# Editing a minibinder against the UPF0237 protein Tph_c12910

The target was the UPF0237 protein Tph_c12910 from Bacillota, or possibly one domain of it.

Target sequence: MREVVTRAKIAELPDRAELKVAAGTIFTRAARELIKEKGIVLRFIEEGVLTPQQKPQQADGEIERGIVTVIGHDRVGIIAQIAGILAEANVNILDISQTVLQGFFAMIMIVDLSSSRVGFTELRQKLEETGEKMSLKIGLQHEDAFKYMHRL

The starting design was a helical minibinder of 91 residues: SEEEFKKVIDKLKSGDRETFYKGLEELDDLVDKYADKVDKKLAFFILAIIQFIENEEPKDEEEFKKQWKFYKDPLVDLALEMMKQLEKANQ

Predicted starting complex, target first:
């Protein structure tokens, strides 16, 4: 399950402290603001231990994760359509969350972009185009867009 | 409090671009304030939707209004669910 980090959590830390966060952590606006103010250094703990054959020449560092967002009317087969696109791109789905809102459908997928066969922009465009064809809003954003201070 | 949520909901229902984005900021701040008293999945969902919307850049006012008409009801429902959970937590 993904963790939400609030301002209160950041306030506990000394200035310039290092904070280790699990993959898929999301920060509130107020938390991101305080992180910037205190100079907190984020270290993302990566999951997904790969076998040696499945980790060729991977650079040391972060696992690249994305957030797929879907909003619109509930449609038969939407999960299958998105999963097909992701599978063709060699993108693994790490978690799916969804809710139904008065006949509207909202879904968040956490995906592993580390081994994607296509670039981020190309994948995003393909998902967006599929959403348009199904009268849904589908977006793809880097997990970092959710972790960084982006309030201005 | 119910007043906080009502004000945010009114902003989310506004067709005015600046007012709507202010509503997103304030909803985010409500999640910050009450995250420990609501379901973690709900808190995460609200933040993810807000950040998705904030990261979009509608080309013009017409595109904004189209997107807003699509987003407003789901956002209101999420805010109301959060308010409902807070009332239950105060029992």
């Amino acid at each position: 399950m993904r963790e939400v980090v609030t301002r209160a959590k950041i306030a506990e830390l000394p200035d310039r402290a290092e904070l280790k966060v699990a993959a898929g952590t999301i920060f509130t606006r107020a938390a991101r603001e305080l992180i910037k103010e205190k100079g907190i250094v984020l270290r993302f703990i990566e999951e997904g231990v790969l076998t040696p054959q499945q980790k060729p020449q991977q650079a040391d560092g972060e696992i690249e994760r994305g957030i797929v967002t879907v909003i619109g009317h509930d449609r038969v087969g939407i999960i299958a359509q998105i999963a097909g696109i992701l599978a063709e791109a060699n993108v693994n789905i790490l978690d799916i969350s969804q809710t139904v809102l008065q006949g509207f459908f909202a879904m968040i997928m956490i995906v592993d972009l580390s081994s994607s066969r296509v670039g981020f922009t190309e994948l995003r465009q393909k998902l967006e185009e599929t959403g348009e064809k199904m009268s849904l809003k589908i977006g793809l954003q880097h997990e970092d867009a959710f972790k960084y201070m982006h309030r201005l | 409090s119910e007043e906080e949520f009502k004000k945010v909901i009114d902003k989310l229902k506004s067709g005015d671009r600046e007012t709507f984005y202010k509503g997103l900021e304030e909803l985010d701040d409500l999640v910050d304030k009450y995250a420990d008293k609501v379901d973690k999945k709900l808190a995460f969902f609200i933040l993810a939707i807000i950040q998705f919307i904030e990261n979009e850049e509608p080309k013009d006012e017409e595109e904004f209004k189209k997107q807003w008409k699509f987003y407003k009801d789901p956002l209101v429902d999420l805010a109301l669910e959060m308010m409902k959970q807070l009332e239950k937590a105060n029992q």

All structures here were computed, as was every verdict on binding; nothing was measured.

The binder began with helix 3 lying across the target's strands. Its F44 and L47 met the target's I26, F45 covered the region around T99 and I108, and F52 rested against T69 and I71. On one flank, the acidic E25, D28, D29 and D32 of helix 2 faced the target's T28 and R29. On the other, helix 4 reached the target's I71, L101, F104 and K137.

Each new design was compared with the working design, the best one up to that point.

## D32L and F70I

With D32L and F70I introduced, predicted affinity fell sharply. In helix 2, D32 had hydrogen-bonded to the target's T28 and R7 backbone, which a leucine side chain cannot do. The binder shifted, L32 only grazed the target's L152, and D28 and D29 lost their polar links to R29. I70 in helix 4 kept the same target partners, I71 and K137. That casts suspicion on D32L, though it was never tested alone. Both edits were dropped.

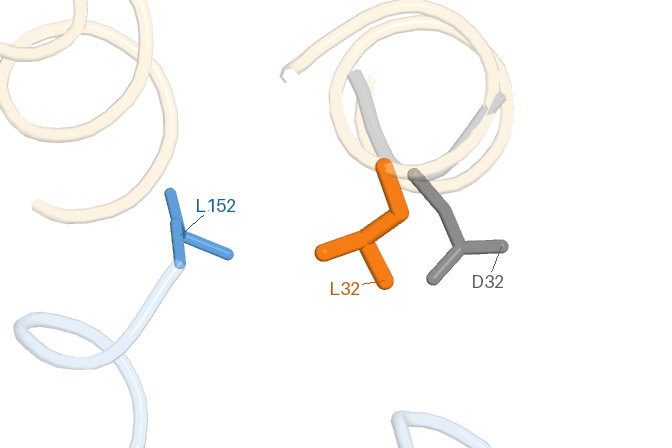
D32L near the target's L152, with the old binder laid onto the new pose, the old side chain in gray, the new one in orange and target residues in blue. Each close-up shows one of several predicted models, with close polar atoms joined by dashes; only those that persist from model to model count as bonds in the text.

## F44Y and D77A

The pair F44Y and D77A was predicted to stabilize binding. Tyrosine keeps an aromatic ring and adds a hydroxyl: Y44 in helix 3 stayed against the target's R2 and I26, reached V4 and hydrogen-bonded to the G24 backbone. In helix 4, D77A removed a charge and most of the contact with the target's Q102, beside the hydrophobic L101 and F104. Either change could have helped, and both entered the working design.

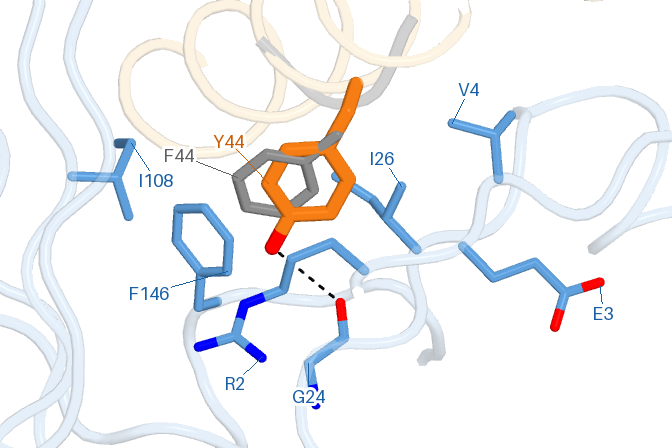
F44Y among the target's R2, V4, G24, I26 and I108.

## D28L and N55D

Carrying D28L and N55D, the binder formed a much weaker modelled interaction. L28 in helix 2 still touched the target's T28 but lost the aspartate's hydrogen bond to the R29 backbone. The binder shifted, and D32 lost its hydrogen bonds too. Position 55 in helix 3, previously at the fringe of the interface, gained a salt bridge to the target's R2, which apparently could not compensate. Neither edit was kept.

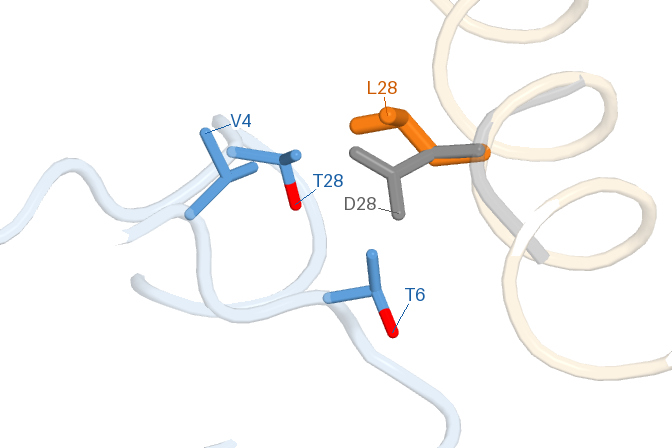
D28L near the target's V4, T6 and T28, with the old binder laid onto the new pose.

## D29L and N55Q

Once D29L and N55Q were made, the predicted interaction weakened. D29 had only brushed the target's R29 and A30, and leucine made no lasting contact. The longer Q55 hydrogen-bonded to the target's Q141, while the binder's F52 stopped resting against that residue. Removing an acid near R29 may have mattered, but the two effects could not be separated, and the pair was set aside.

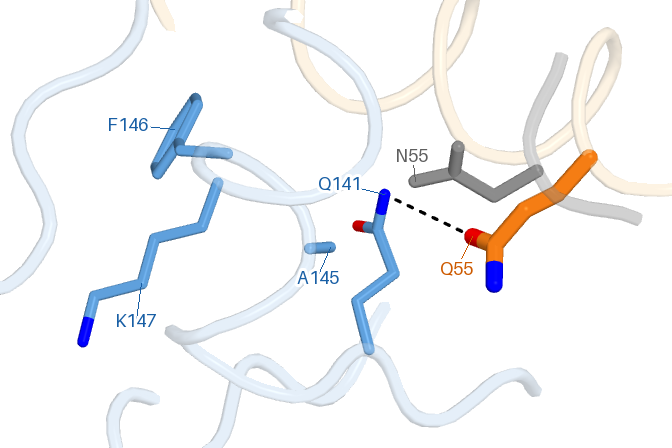
N55Q beside the target's Q141, A145, F146 and K147.

## F45T

F45T left computed affinity about level with the working design. This helix 3 phenylalanine had covered the target's S97 to T99 and A106 to I108, whereas the small threonine only skimmed S97, T99 and A106. The contacts do not explain why so much packing could go at no clear cost. F45 stayed.

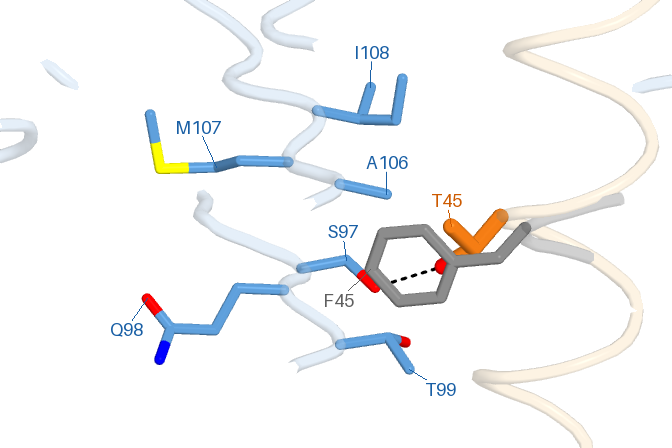
F45T facing the target's S97, Q98, T99, A106 and I108.

## D28L and D29E

With D28L and D29E in place, predicted affinity dropped steeply. The binder adopted a different pose, with L28 against the target's V4 and T6 instead of T28 and R29, and E29 loosely near T6 and A8. Both designs containing D28L had now moved, suggesting that the aspartate's hydrogen bond helps to position helix 2. The edits were discarded.

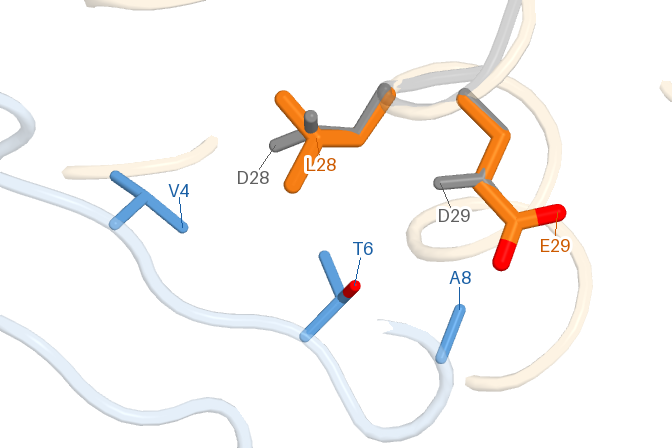
D28L and D29E near the target's V4, T6 and A8, with the old binder laid onto the new pose.

## N55D

On its own, N55D was predicted to destabilize binding. Where asparagine had made little contact, aspartate gained hydrogen bonds to the target's Q141 and H150 and a salt bridge to R151, while the binder's F52 lost its backbone hydrogen bond to Q141. Perhaps the new bonds did not repay the cost of pulling a charge out of water. The setback was smaller than with D28L included, implicating that edit in the earlier result. N55 stayed.

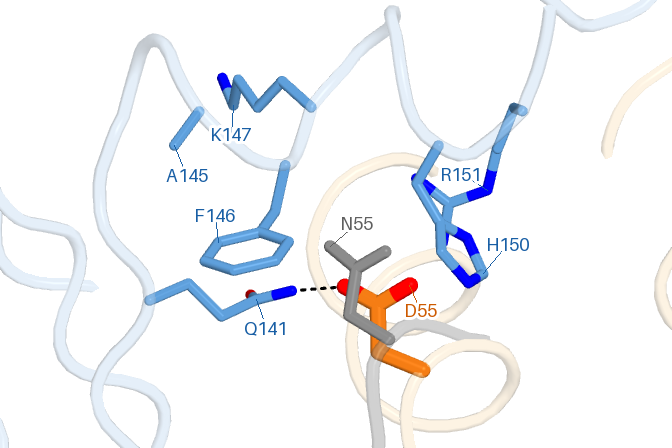
N55D with the target's Q141, H150 and R151.

## L78T

Carrying L78T, the binder roughly matched the working design in predicted binding. The helix 4 leucine had leaned on the target's L101, and the shorter, more polar threonine hardly reached it. That hydrophobic contact seemed to contribute little, but with nothing gained, L78 was retained.

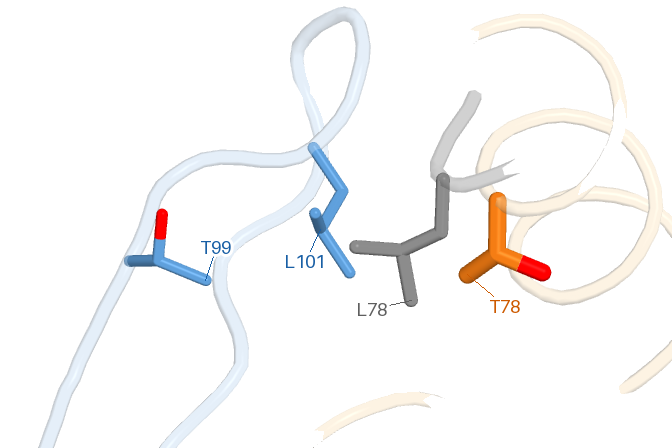
L78T near the target's T99 and L101.

## K40Q and F52M

Once K40Q and F52M were made, the modelled interaction strengthened. Position 40 in helix 3 lost its positive charge and remained only just in reach of the target's V4. M52 kept the target's T69, I71 and G139, exchanging contacts with K137 and Q141 for one with I138. The binder's Y44 also settled against G24 and I108, while its E56 lost a salt bridge to K137 and moved clear of the like-charged E128. Flexible methionine may fit these strands better than a rigid ring, but the credit belongs to the pair. Both were carried forward.

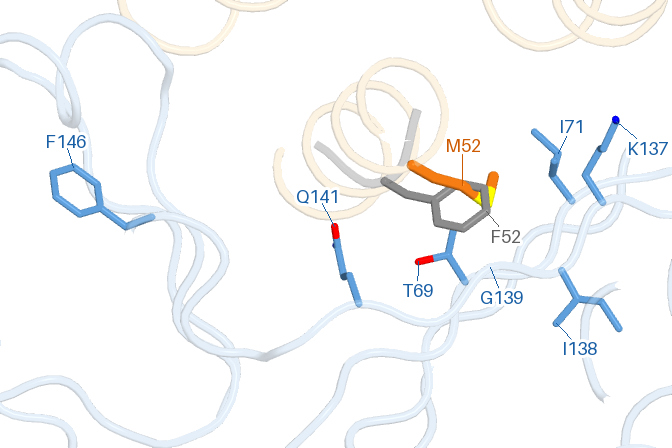
F52M against the target's T69, I71, K137, I138, G139 and Q141.

## Q40E and F45H

Q40E with F45H decreased computed affinity. E40 came closer to the target's V4 and hydrogen-bonded to its backbone. H45 hydrogen-bonded to the target's S97 but no longer covered T99, A106 or M107, and the binder's F70 slid from I71, L136 and K137 toward S135. Since threonine had been tolerated at 45, lost packing there is an unlikely explanation by itself. Neither edit was adopted.

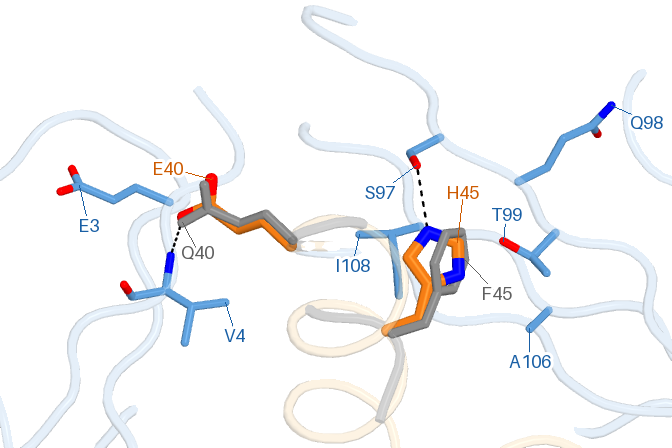
F45H and Q40E with the target's V4, S97, Q98 and I108.

## F70W

With F70W introduced, predicted affinity held about steady. The larger ring kept the target's L136 and K137 and traded I71 for S135, while the binder's Q51 lost its hydrogen bond to the target's F27 backbone. There seemed to be room for bulk here but no reward for it, so F70 remained.

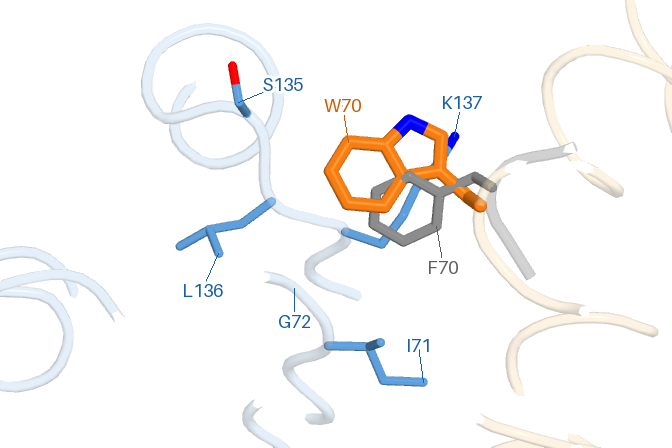
F70W beside the target's I71, S135, L136 and K137.

## D73N

D73N was close to neutral for predicted binding. The helix 4 aspartate had lain against the target's F104, and the similarly sized asparagine had no persistent partner. Neither the charge nor that contact appeared essential. The working design kept D73.

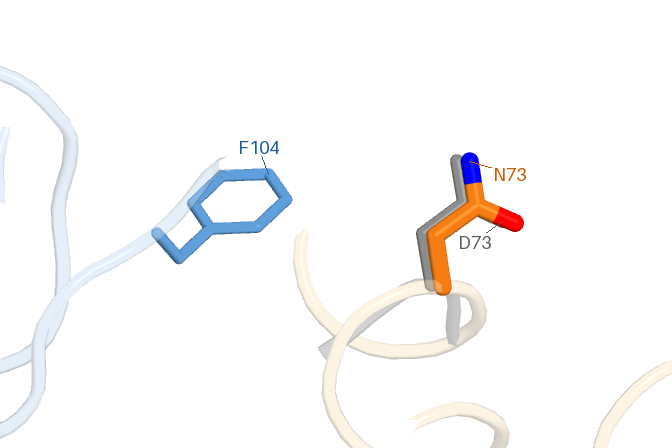
D73N near the target's F104.

## D73N and E81L

Carrying D73N and E81L, the binder fared far worse in predicted binding. It could not be placed reliably on the target, so its new contacts are unknown. E81 had touched the target's L101, a seemingly natural partner for leucine. Because D73N alone was tolerated, E81L or the combination was the likely cause. Both were dropped.

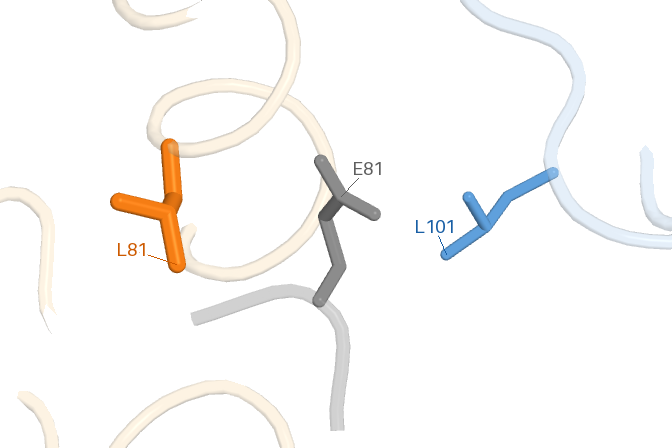
E81L near the target's L101, with the variant laid onto the earlier design's pose.

## V31S

Once V31S was made, the computed interaction weakened. This helix 2 valine had only lightly met the target's T28, and serine made no stable contact. So small a change at the interface hardly explains the result; valine may instead support the binder's own packing. V31 stayed.

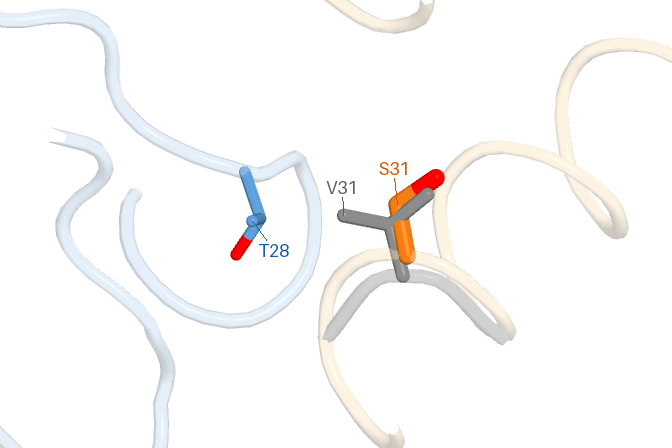
V31S near the target's T28.

## D73W

D73W greatly decreased predicted affinity. Tryptophan lay against the target's F104 just as aspartate had, so the contacts offer no explanation. Given that asparagine was tolerated, size is a plausible problem. The edit was not kept.

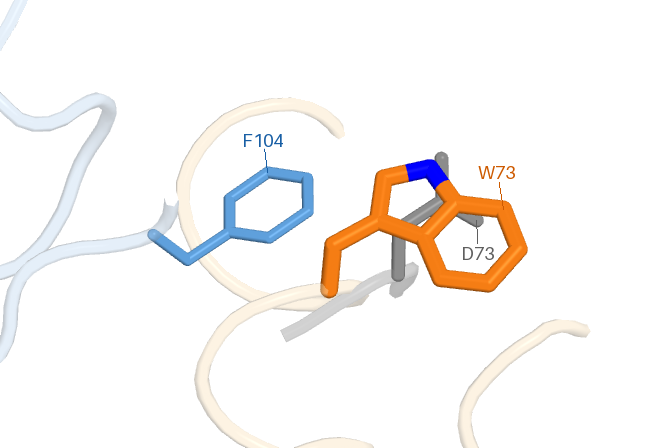
D73W against the target's F104.

## I49M and P74M

With I49M and P74M introduced, modelled affinity fell a long way. M49 in helix 3 still met the target's I71, and M74 in helix 4 still met I71 and F104. These unchanged partners leave the cause open, though longer side chains could crowd the site, and replacing proline could reshape helix 4. Both original residues stayed.

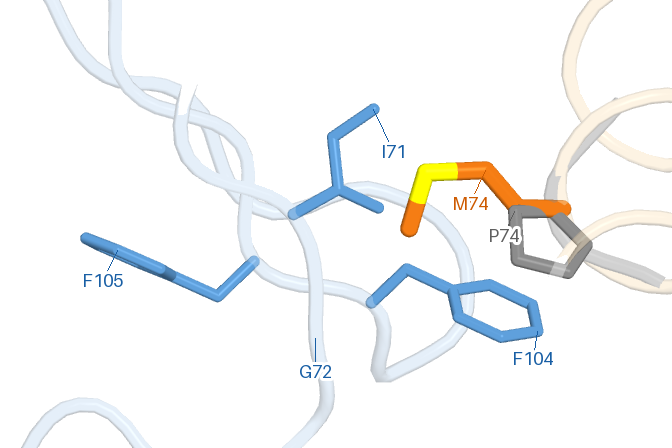
P74M near the target's I71, G72, F104 and F105.

## E56Q

E56Q was predicted to stabilize binding. The glutamate, in the loop after helix 3, had been left with only a faint contact to the target's K137. Glutamine is similar in size but neutral and able to donate a hydrogen bond, and it formed one with the target's I138 backbone. Removing a negative charge near the target's E128 may also have helped. The edit joined the working design.

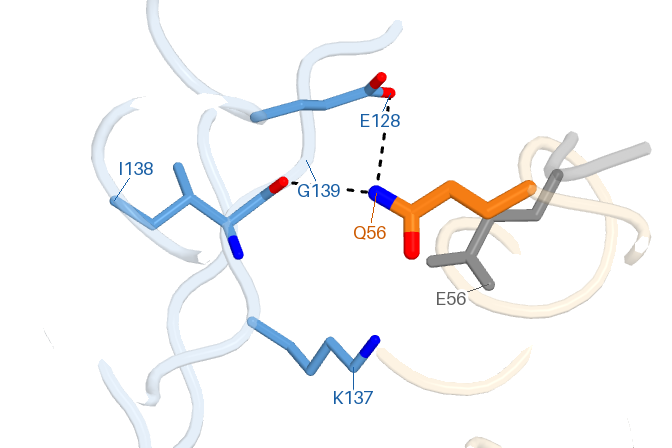
E56Q with the target's E128, K137, I138 and G139.

## The final design

The best design combined K40Q, F44Y, F52M, E56Q and D77A. It was predicted to bind far better than the start, with a confidently modelled interface.

Final sequence: SEEEFKKVIDKLKSGDRETFYKGLEELDDLVDKYADKVDQKLAYFILAIIQMIENQEPKDEEEFKKQWKFYKDPLVALALEMMKQLEKANQ

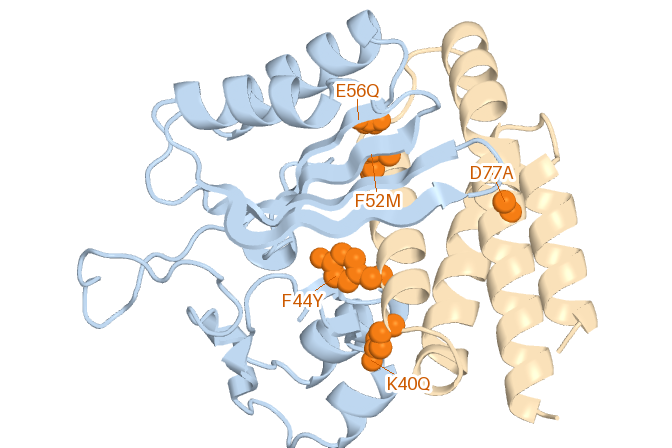
The final complex, with the target in pale blue, the binder in pale orange and side chains that differ from the start as orange spheres.

## What this target wants from a binder

The predictions favor a largely hydrophobic helix 3 across the target's strands, with polar groups placed to reach exposed backbone. Tyrosine at binder position 44 lay on the target's I26 and bonded to G24, methionine at 52 covered T69 and I138, and glutamine at 56 bonded to I138. Only E56Q improved the design alone; Y44 arrived with A77, and M52 with Q40. The binder's L47, I49 and Q51 completed this face.

On helix 2, the predictions favor keeping D28 and D32 as hydrogen-bonding partners for the target's R7, T28 and R29, with V31 alongside. Every design with leucine at 28 or 32 moved and fared far worse, though each carried another edit.

Binder positions 45, 70 and 78 were more forgiving, accepting threonine, tryptophan and threonine respectively. The predictions argue against aspartate at 55, tryptophan at 73, methionines at 49 and 74 together, and probably leucine at 81. Extra hydrogen bonds or hydrophobic bulk did not reliably improve predicted binding.